Side-chain changes in an antibody Fv against a bacterial BolA protein

The target is a bacterial BolA family transcriptional regulator: MTTADIIIAKIKEQLPSAQIRATDLTGGGDHWQLVVRAAEFKGKGLIEQHQMIYRALGDMMRQEIHALSLDTKEA

The starting Fv, numbered sequentially along each chain, is: VH: QVQLVESGGGLVQPGRSLRLSCAASGFIFIIHYMHWVRQVPGKGLEWVSGIKPFVGNTVYADFVKGRFTIARDNAKNSLFLQMNSLRAEDTALYYCAKESYSTTSGLLYMDVWGQGTTVTVSS VL: AIQMTQSPSSLSASVGDRVTITCRTSQTARRDLNWYQQKPGKAPKLLIYDASRLQSGVPSRFSGSGYGTDFTLTISSLQPEDFATYFCQQRYKGLIAFGQGTKVEIK

Predicted structure:
């Protein structure tokens, strides 16, 4: 499994409807752009949407992910 | 307008502590990576520490060696640097810097800097 | 640790000159390299990001190029306001590094 596969799986575990595009911006596996569209974002502001992603990634934000940029929207 | 205003610098003796503050306004603070960068007059820029958005995992330059702690108070739009066991080589102008945020490109760069606060460590 | 070396460390030039500054990194940045300008007594200002993208409000005489470990900032026709110090900067594995700077002085 690639790092991208793990990221996608962790997000889908918490947000089952999510459609995710993960881009490795540096090629080093540590700086990711995530485009996430999810029904679970209904009624949630941008800050809460991003917080939901940070929570879903959990320990990866301490370990593998050194920089994260999020593009989130209700599906 | 986006602003970063540093404070808390001053003259202190070696071995003492200082706490720097940075007041942020004009942007959504909680979603931005924030940094401290220092500069000895007439010298180059030296990154000190960074803190991630939200809960804020922290990273430090090697020279810090556990002496400094970066923190953020997202409710008060404030960034801090607790500097302990200060040494003469820590004498510098300390900048607060905000990284960009883009939902389309994902690119990060330090797009807004404060004017800095001066720390002088001397007997 | 990331080693970033700019060349030259300083240069003297006249208004209208073409100026080229290089930045070499010990770790690949691919395109994730930024350029900043700093005038005396002022905070740094972003010029170029992602190796070649011009920040809003920056004159088109500035350009950047490069990929991997070798990068270039070019000023096509130096203006009086361009006399400053220029820094390259990289993000790698959660760390930030700056080049040592290149001072551009009036001849």
């Amino acid at each position: 499994m690639t790092t991208a596969d793990i990221i996608i799986a962790k997000i889908k575990e918490q947000l089952p409807s999510a459609q995710i595009r993960a881009t490795d911006l540096t090629g080093g596996g540590d700086h990711w752009q995530l485009v996430v569209r999810a029904a679970e974002f209904k009624g949630k502001g941008l800050i809460e949407q991003h917080q939901m992603i940070y929570r879903a990634l959990g320990d990866m934000m301490r370990q593998e992910i050194h920089a994260l940029s999020l593009d989130t929207k209700e599906a | 307008q986006v602003q970063l205003v540093e404070s808390g610098g001053g003259l202190v003796q070696p071995g003492r502590s200082l706490r720097l503050s940075c007041a942020a306004s004009g942007f959504i603070f909680i979603i931005h990576y924030m940094h401290w960068v220092r500069q000895v007059p007439g010298k180059g820029l030296e990154w000190v520490s960074g803190i991630k958005p939200f809960v804020g995992n922290t990273v430090y330059a090697d020279f810090v060696k556990g002496r400094f702690t970066i923190a953020r108070d997202n409710a008060k739009n404030s960034l801090f640097l607790q500097m302990n066991s200060l040494r003469a080589e820590d004498t510098a102008l300390y900048y607060c810097a905000k990284e960009s945020y883009s939902t389309t490109s994902g690119l990060l760069y330090m797009d807004v800097w404060g004017q800095g606060t001066t720390v002088t460590v001397s007997s | 640790a990331i080693q970033m070396t700019q060349s030259p460390s300083s240069l003297s030039a006249s208004v209208g000159d073409r100026v080229t500054i290089t930045c070499r990194t010990s770790q690949t940045a691919r395109r994730d390299l930024n350029w900043y300008q700093q005038k005396p007594g002022k905070a740094p200002k972003l010029l170029i990001y992602d190796a070649s993208r011009l920040q809003s409000g920056v004159p088109s005489r500035f350009s950047g190029s490069g990929y991997g470990t070798d990068f270039t900032l070019t000023i096509s026709s130096l203006q009086p306001e361009d006399f400053a110090t220029y820094f390259c900067q990289q993000r790698y594995k959660g760390l930030i590094a700056f080049g040592q700077g290149t001072k551009v002085e009036i001849k």

All structures here are computed models, and every binding outcome is a prediction drawn from them, not a measurement.

Should we expect VH I30L to leave binding intact, or change it? It changes predicted binding for the worse, so the starting design remains the running best. In CDR-H1, I30 rests against target I47, on a helix. The leucine variant has no reliable pose, which suggests that where the side chain branches matters here.

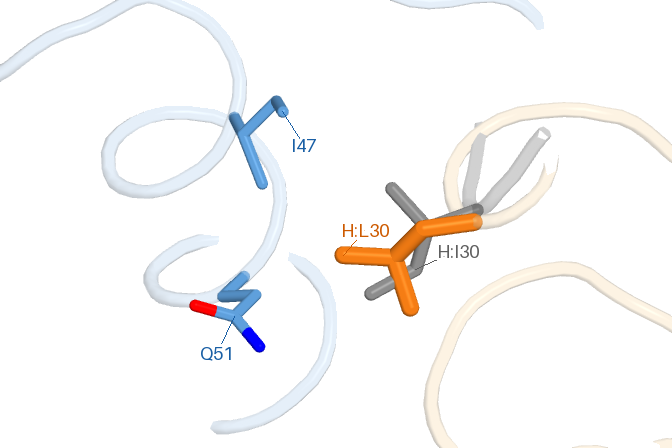
VH I30L beside target I47 and Q51, with the old side chain gray, the new one orange and the target blue. In every panel, a dashed line is a polar contact in that particular model; the discussion ignores those that don't recur across predictions.

Does VH K52Q reduce the binder's hold? No, the predicted hold becomes much firmer, and this is the new running best. In CDR-H2, lysine hydrogen-bonds to the backbone of target M61 and I65 and touches H66. Glutamine bonds to and packs against M61 alone, while CDR-H3 gains backbone bonds to target S69 and Q33 and VH Y33 loses its contacts. A neutral amide may suit this site because it can bond without burying a charge.

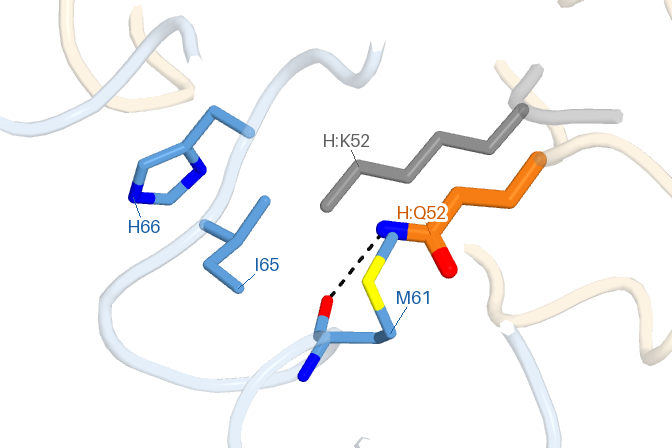
VH K52Q with target M61, I65 and H66.

If VH T104S were made, would binding suffer? Yes, predicted binding suffers, and threonine stays. This CDR-H3 residue only grazes target L25, Q33 and S69, and serine grazes just Q33. Neighboring VH S102 and T103 lose their backbone bonds to the target, so the cost may come from a shift in the loop.

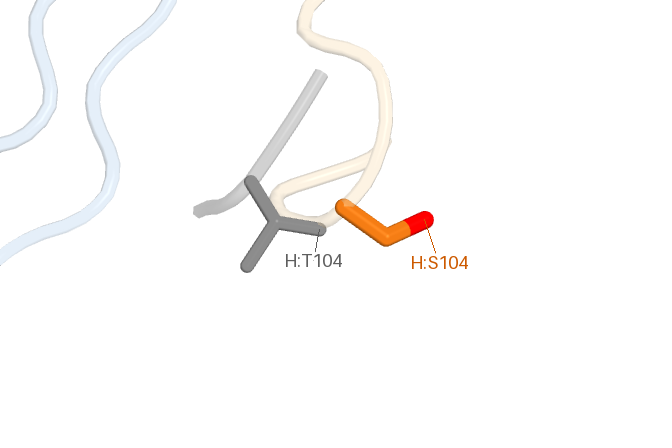
VH T104S, with the old binder laid onto the new pose and no target residue close enough to draw.

Could VH F54V give a tighter hold? No, the predicted hold is far looser, and the change is dropped. F54, in CDR-H2, lies against target I47, H50, Q51 and Y54 along one helix face. Valine yields no dependable pose and is probably too short to cover that surface.

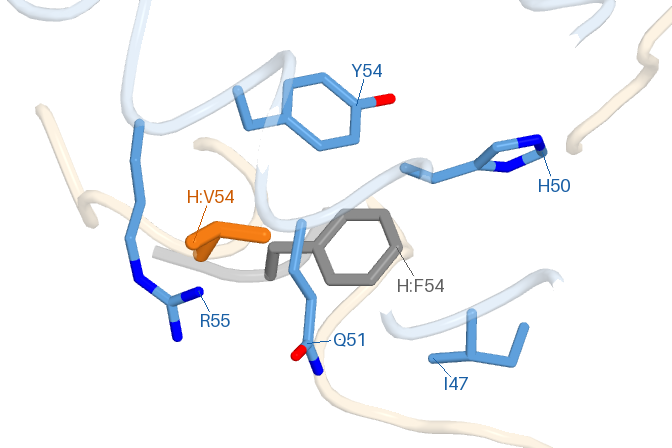
VH F54V with target I47, H50, Q51, Y54 and R55.

Is VH Q52M harmful or helpful? It is predicted to be very harmful, so glutamine stays. Methionine packs against target M61 and H66 but cannot reproduce the amide's hydrogen bond to the M61 backbone. Nonpolar contact appears to be a poor substitute for that bond.

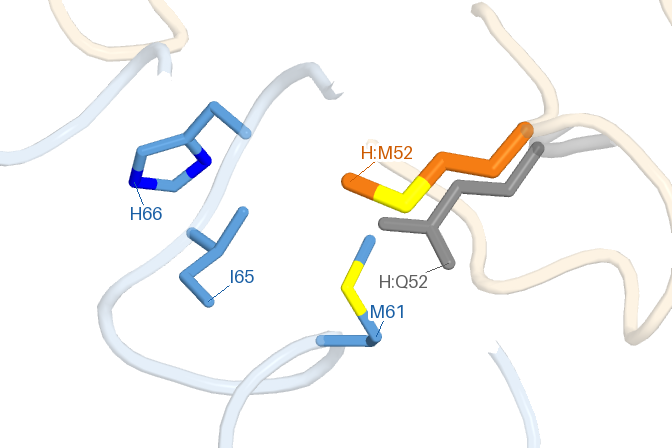
VH Q52M with target M61, I65 and H66.

Should we expect VH F54K, VH N57S and VL Y92R together to alter binding? Yes, predicted binding is far worse, and none is kept. The changes remove the ring on the target helix, an asparagine bonded to target R62, and a tyrosine against target G28 and D30. No convincing pose emerges. Losing F54 is a plausible cause, but the three effects cannot be separated.

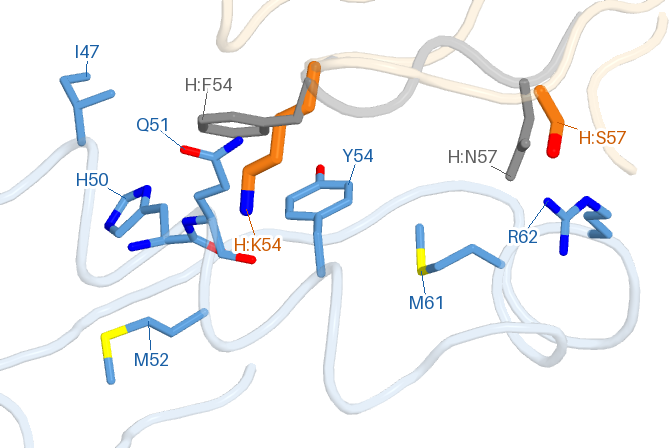
VH F54K and N57S, laid onto the earlier pose, near target I47, H50, Y54 and R62.

Do VH I28T, VH I31L and VL I96L weaken the hold? No, the predicted hold is firmer, and all three enter the running best. VH T28 keeps the contact with target I47, and VL position 96 has no steady target contact either way. VH I31 only brushes I47, whereas leucine packs against target L46, I47 and H50. VH Y33 also regains target A67 and L68. Better coverage of the nonpolar helix patch may explain the gain, though no single change is isolated.

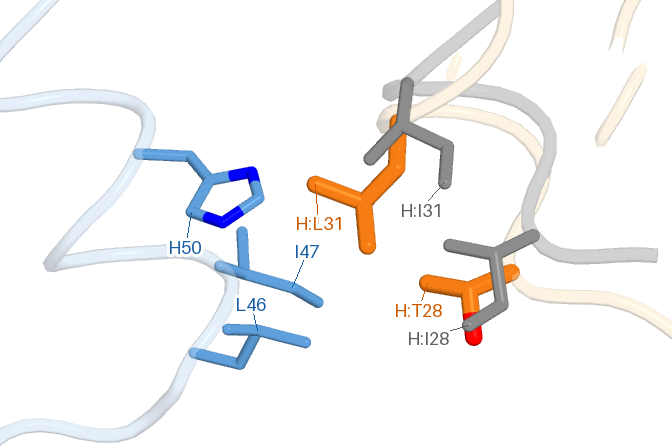
VH I31L and I28T with target L46, I47 and H50.

Would binding suffer with VH F54W? Yes, greatly in the prediction, so phenylalanine stays. Tryptophan keeps target Q51 and Y54 but loses I47 and H50. With valine also faring badly, the site seems to need a ring of just the right size.

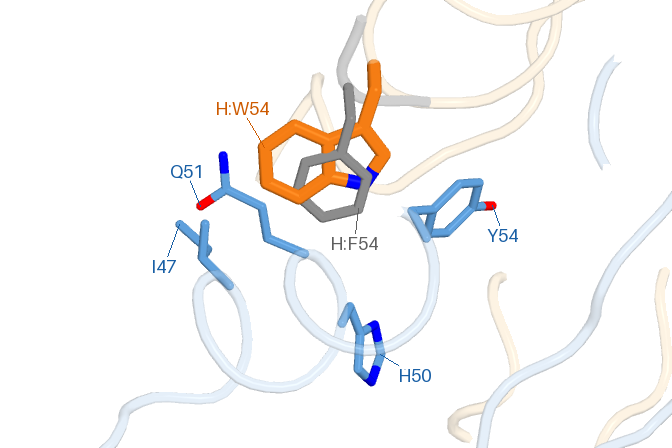
VH F54W with target I47, H50, Q51 and Y54.

Could VH T28V, VH L31I and VL R91A tighten the hold? No, the predicted hold is much looser, and the set is discarded. The VH residues sit on the patch around target I47, while VL R91, in CDR-L3, rests on target A67. Alanine lacks arginine's reach, but with no trustworthy pose and three changes, the cause stays open.

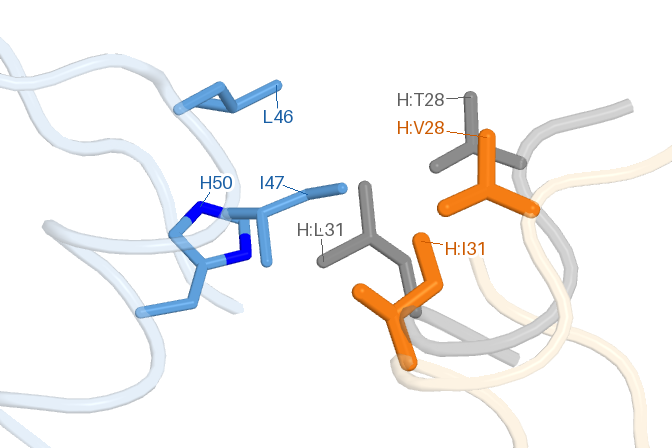
VH L31I and T28V with target L46, I47 and H50.

Is VH N57T harmful or helpful? It is helpful in the prediction, and joins the running best. Both residues pack against target R62, but threonine lacks asparagine's bond to the target M61 backbone in this model, and VL K93 loses a bond to target D30. The contacts do not explain the gain.

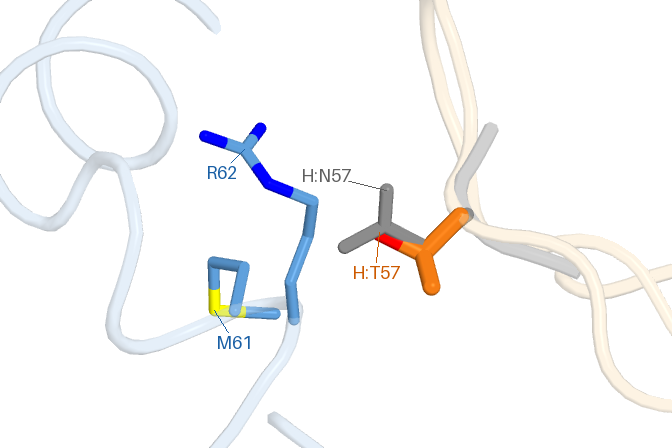
VH N57T with target M61 and R62.

Should we expect VH L108M to leave binding intact? No, predicted binding becomes far worse, and leucine stays. Both side chains contact target H31 and A67 from CDR-H3. A few contacts appear elsewhere, while VH F54 loses target I47. Methionine's greater flexibility may be costly, but the local contacts offer no clear reason.

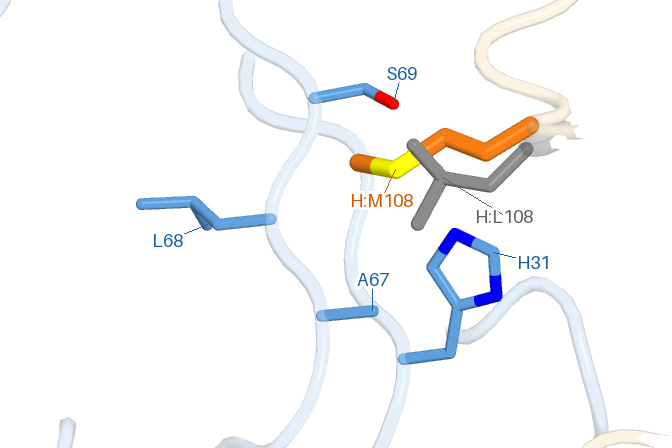
VH L108M with target H31, A67, L68 and S69.

Do VH L31G, VH G106V and VL G94N reduce the hold? Yes, the predicted hold falls sharply, and none is retained. The changes strip leucine from the target helix and add bulk at two glycines: VH G106, whose backbone bonds to target S69, and VL G94, which skims target D30 and H66. The pose becomes uncertain, and lost packing or crowding could each be responsible.

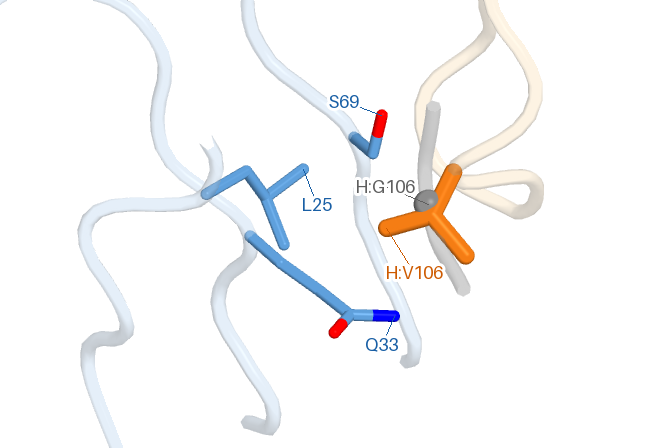
VH G106V, laid onto the earlier pose, with target L25, Q33 and S69.

If VL D32S were made, would binding suffer? Yes, predicted binding suffers badly, so aspartate stays. In CDR-L1, D32 packs against T26 in a target loop, which the shorter serine hardly reaches. VH L107 also loses target L25, suggesting that aspartate helps seat this loop.

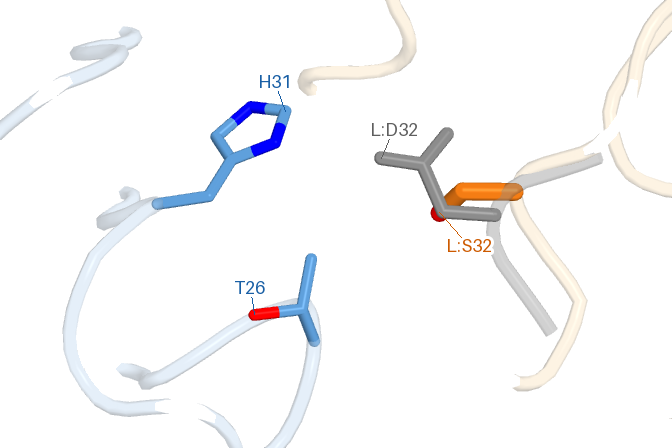
VL D32S with target T26 and H31.

Could VH Q52E give a tighter hold? No, the predicted hold is far looser, and the change is rejected. Glutamine bonds to the target M61 backbone, whereas glutamate gives no reliable pose. Their shapes are similar, but a carboxylate adds charge and cannot donate a hydrogen bond to a backbone carbonyl.

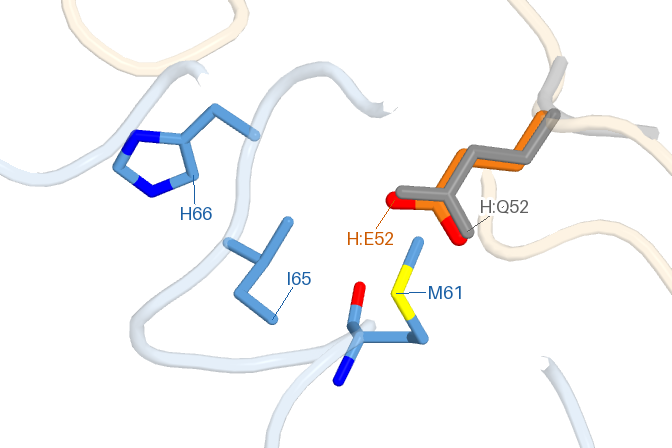
VH Q52E, laid onto the earlier pose, with target M61, I65 and H66.

Is VH T104S harmful or helpful on the present running best? This time it is predicted to help, and it is kept. Either residue merely grazes target Q33, but VH T103 gains a backbone bond to Q33, VL R30 bonds to the target D24 backbone, and VL R91 meets target A67. Given the earlier opposite result, the effect seems indirect and dependent on the surrounding sequence.

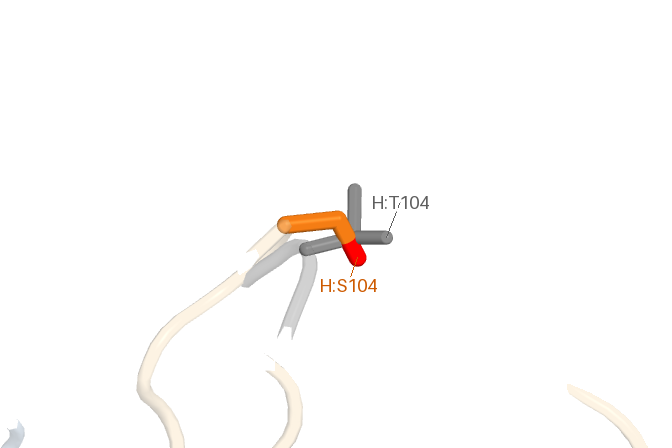
VH T104S, with no target residue near enough to draw.

Should we expect VH T103K, VL R30S and VL R91H to change binding? Yes, greatly for the worse in the prediction, so all are dropped. VH T103 contacts target Q33 and D71, VL R30 contacts D24 and T26, and VL R91 contacts A67. Lysine might seem a good partner for D71, but the combination has no credible pose, and no one change can be blamed.

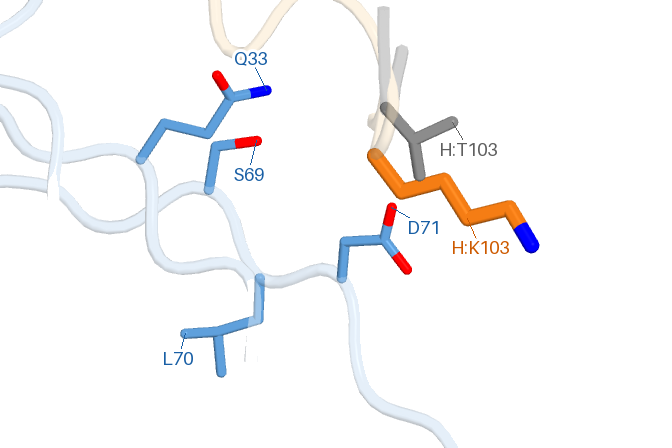
VH T103K with target Q33, S69, L70 and D71.

Do VH L31I, T57N and L107Y reduce the hold? No, the predicted hold is about the same, and the running best stands. Isoleucine keeps target I47 but loses L46 and H50. Asparagine keeps target R62 but lacks the M61 backbone bond that threonine makes in the running best. Tyrosine keeps the packing on target L25 and adds a bond to its backbone, so gains and losses may cancel.

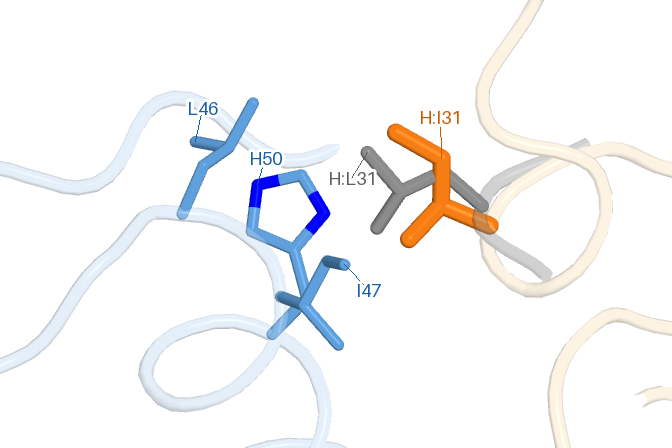
VH L31I with target L46, I47 and H50.

The best design overall, predicted to bind far better than the start, carries VH I28T, I31L, K52Q, N57T and T104S and VL I96L: VH: QVQLVESGGGLVQPGRSLRLSCAASGFTFILHYMHWVRQVPGKGLEWVSGIQPFVGTTVYADFVKGRFTIARDNAKNSLFLQMNSLRAEDTALYYCAKESYSTSSGLLYMDVWGQGTTVTVSS VL: AIQMTQSPSSLSASVGDRVTITCRTSQTARRDLNWYQQKPGKAPKLLIYDASRLQSGVPSRFSGSGYGTDFTLTISSLQPEDFATYFCQQRYKGLLAFGQGTKVEIK

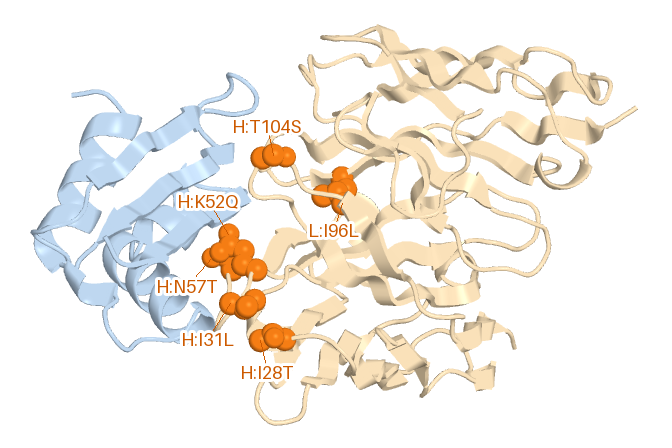
The final complex, with the target pale blue, the binder pale orange and the changed side chains as orange spheres.

What does this target want from a binder? The predictions favor closely fitted nonpolar side chains on the helix running from target L46 to Y54: phenylalanine at VH 54, isoleucine at VH 30 and, less certainly, leucine at VH 31. Near target M61 and R62, they favor a neutral hydrogen-bond donor, glutamine, at VH 52 and threonine at VH 57.

The target's strands are held largely by hydrogen bonds involving backbone atoms, from VH Y33, Y101, T103 and G106, with leucine preferred at VH 108 against target H31. VL R30, VL D32 and VH L107 cover target D24 to T26. The models disfavor a smaller or larger residue at VH 54, a charged or nonpolar one at VH 52, and trimming VL D32 to serine. Serine at VH 104 is favored only in some sequence backgrounds.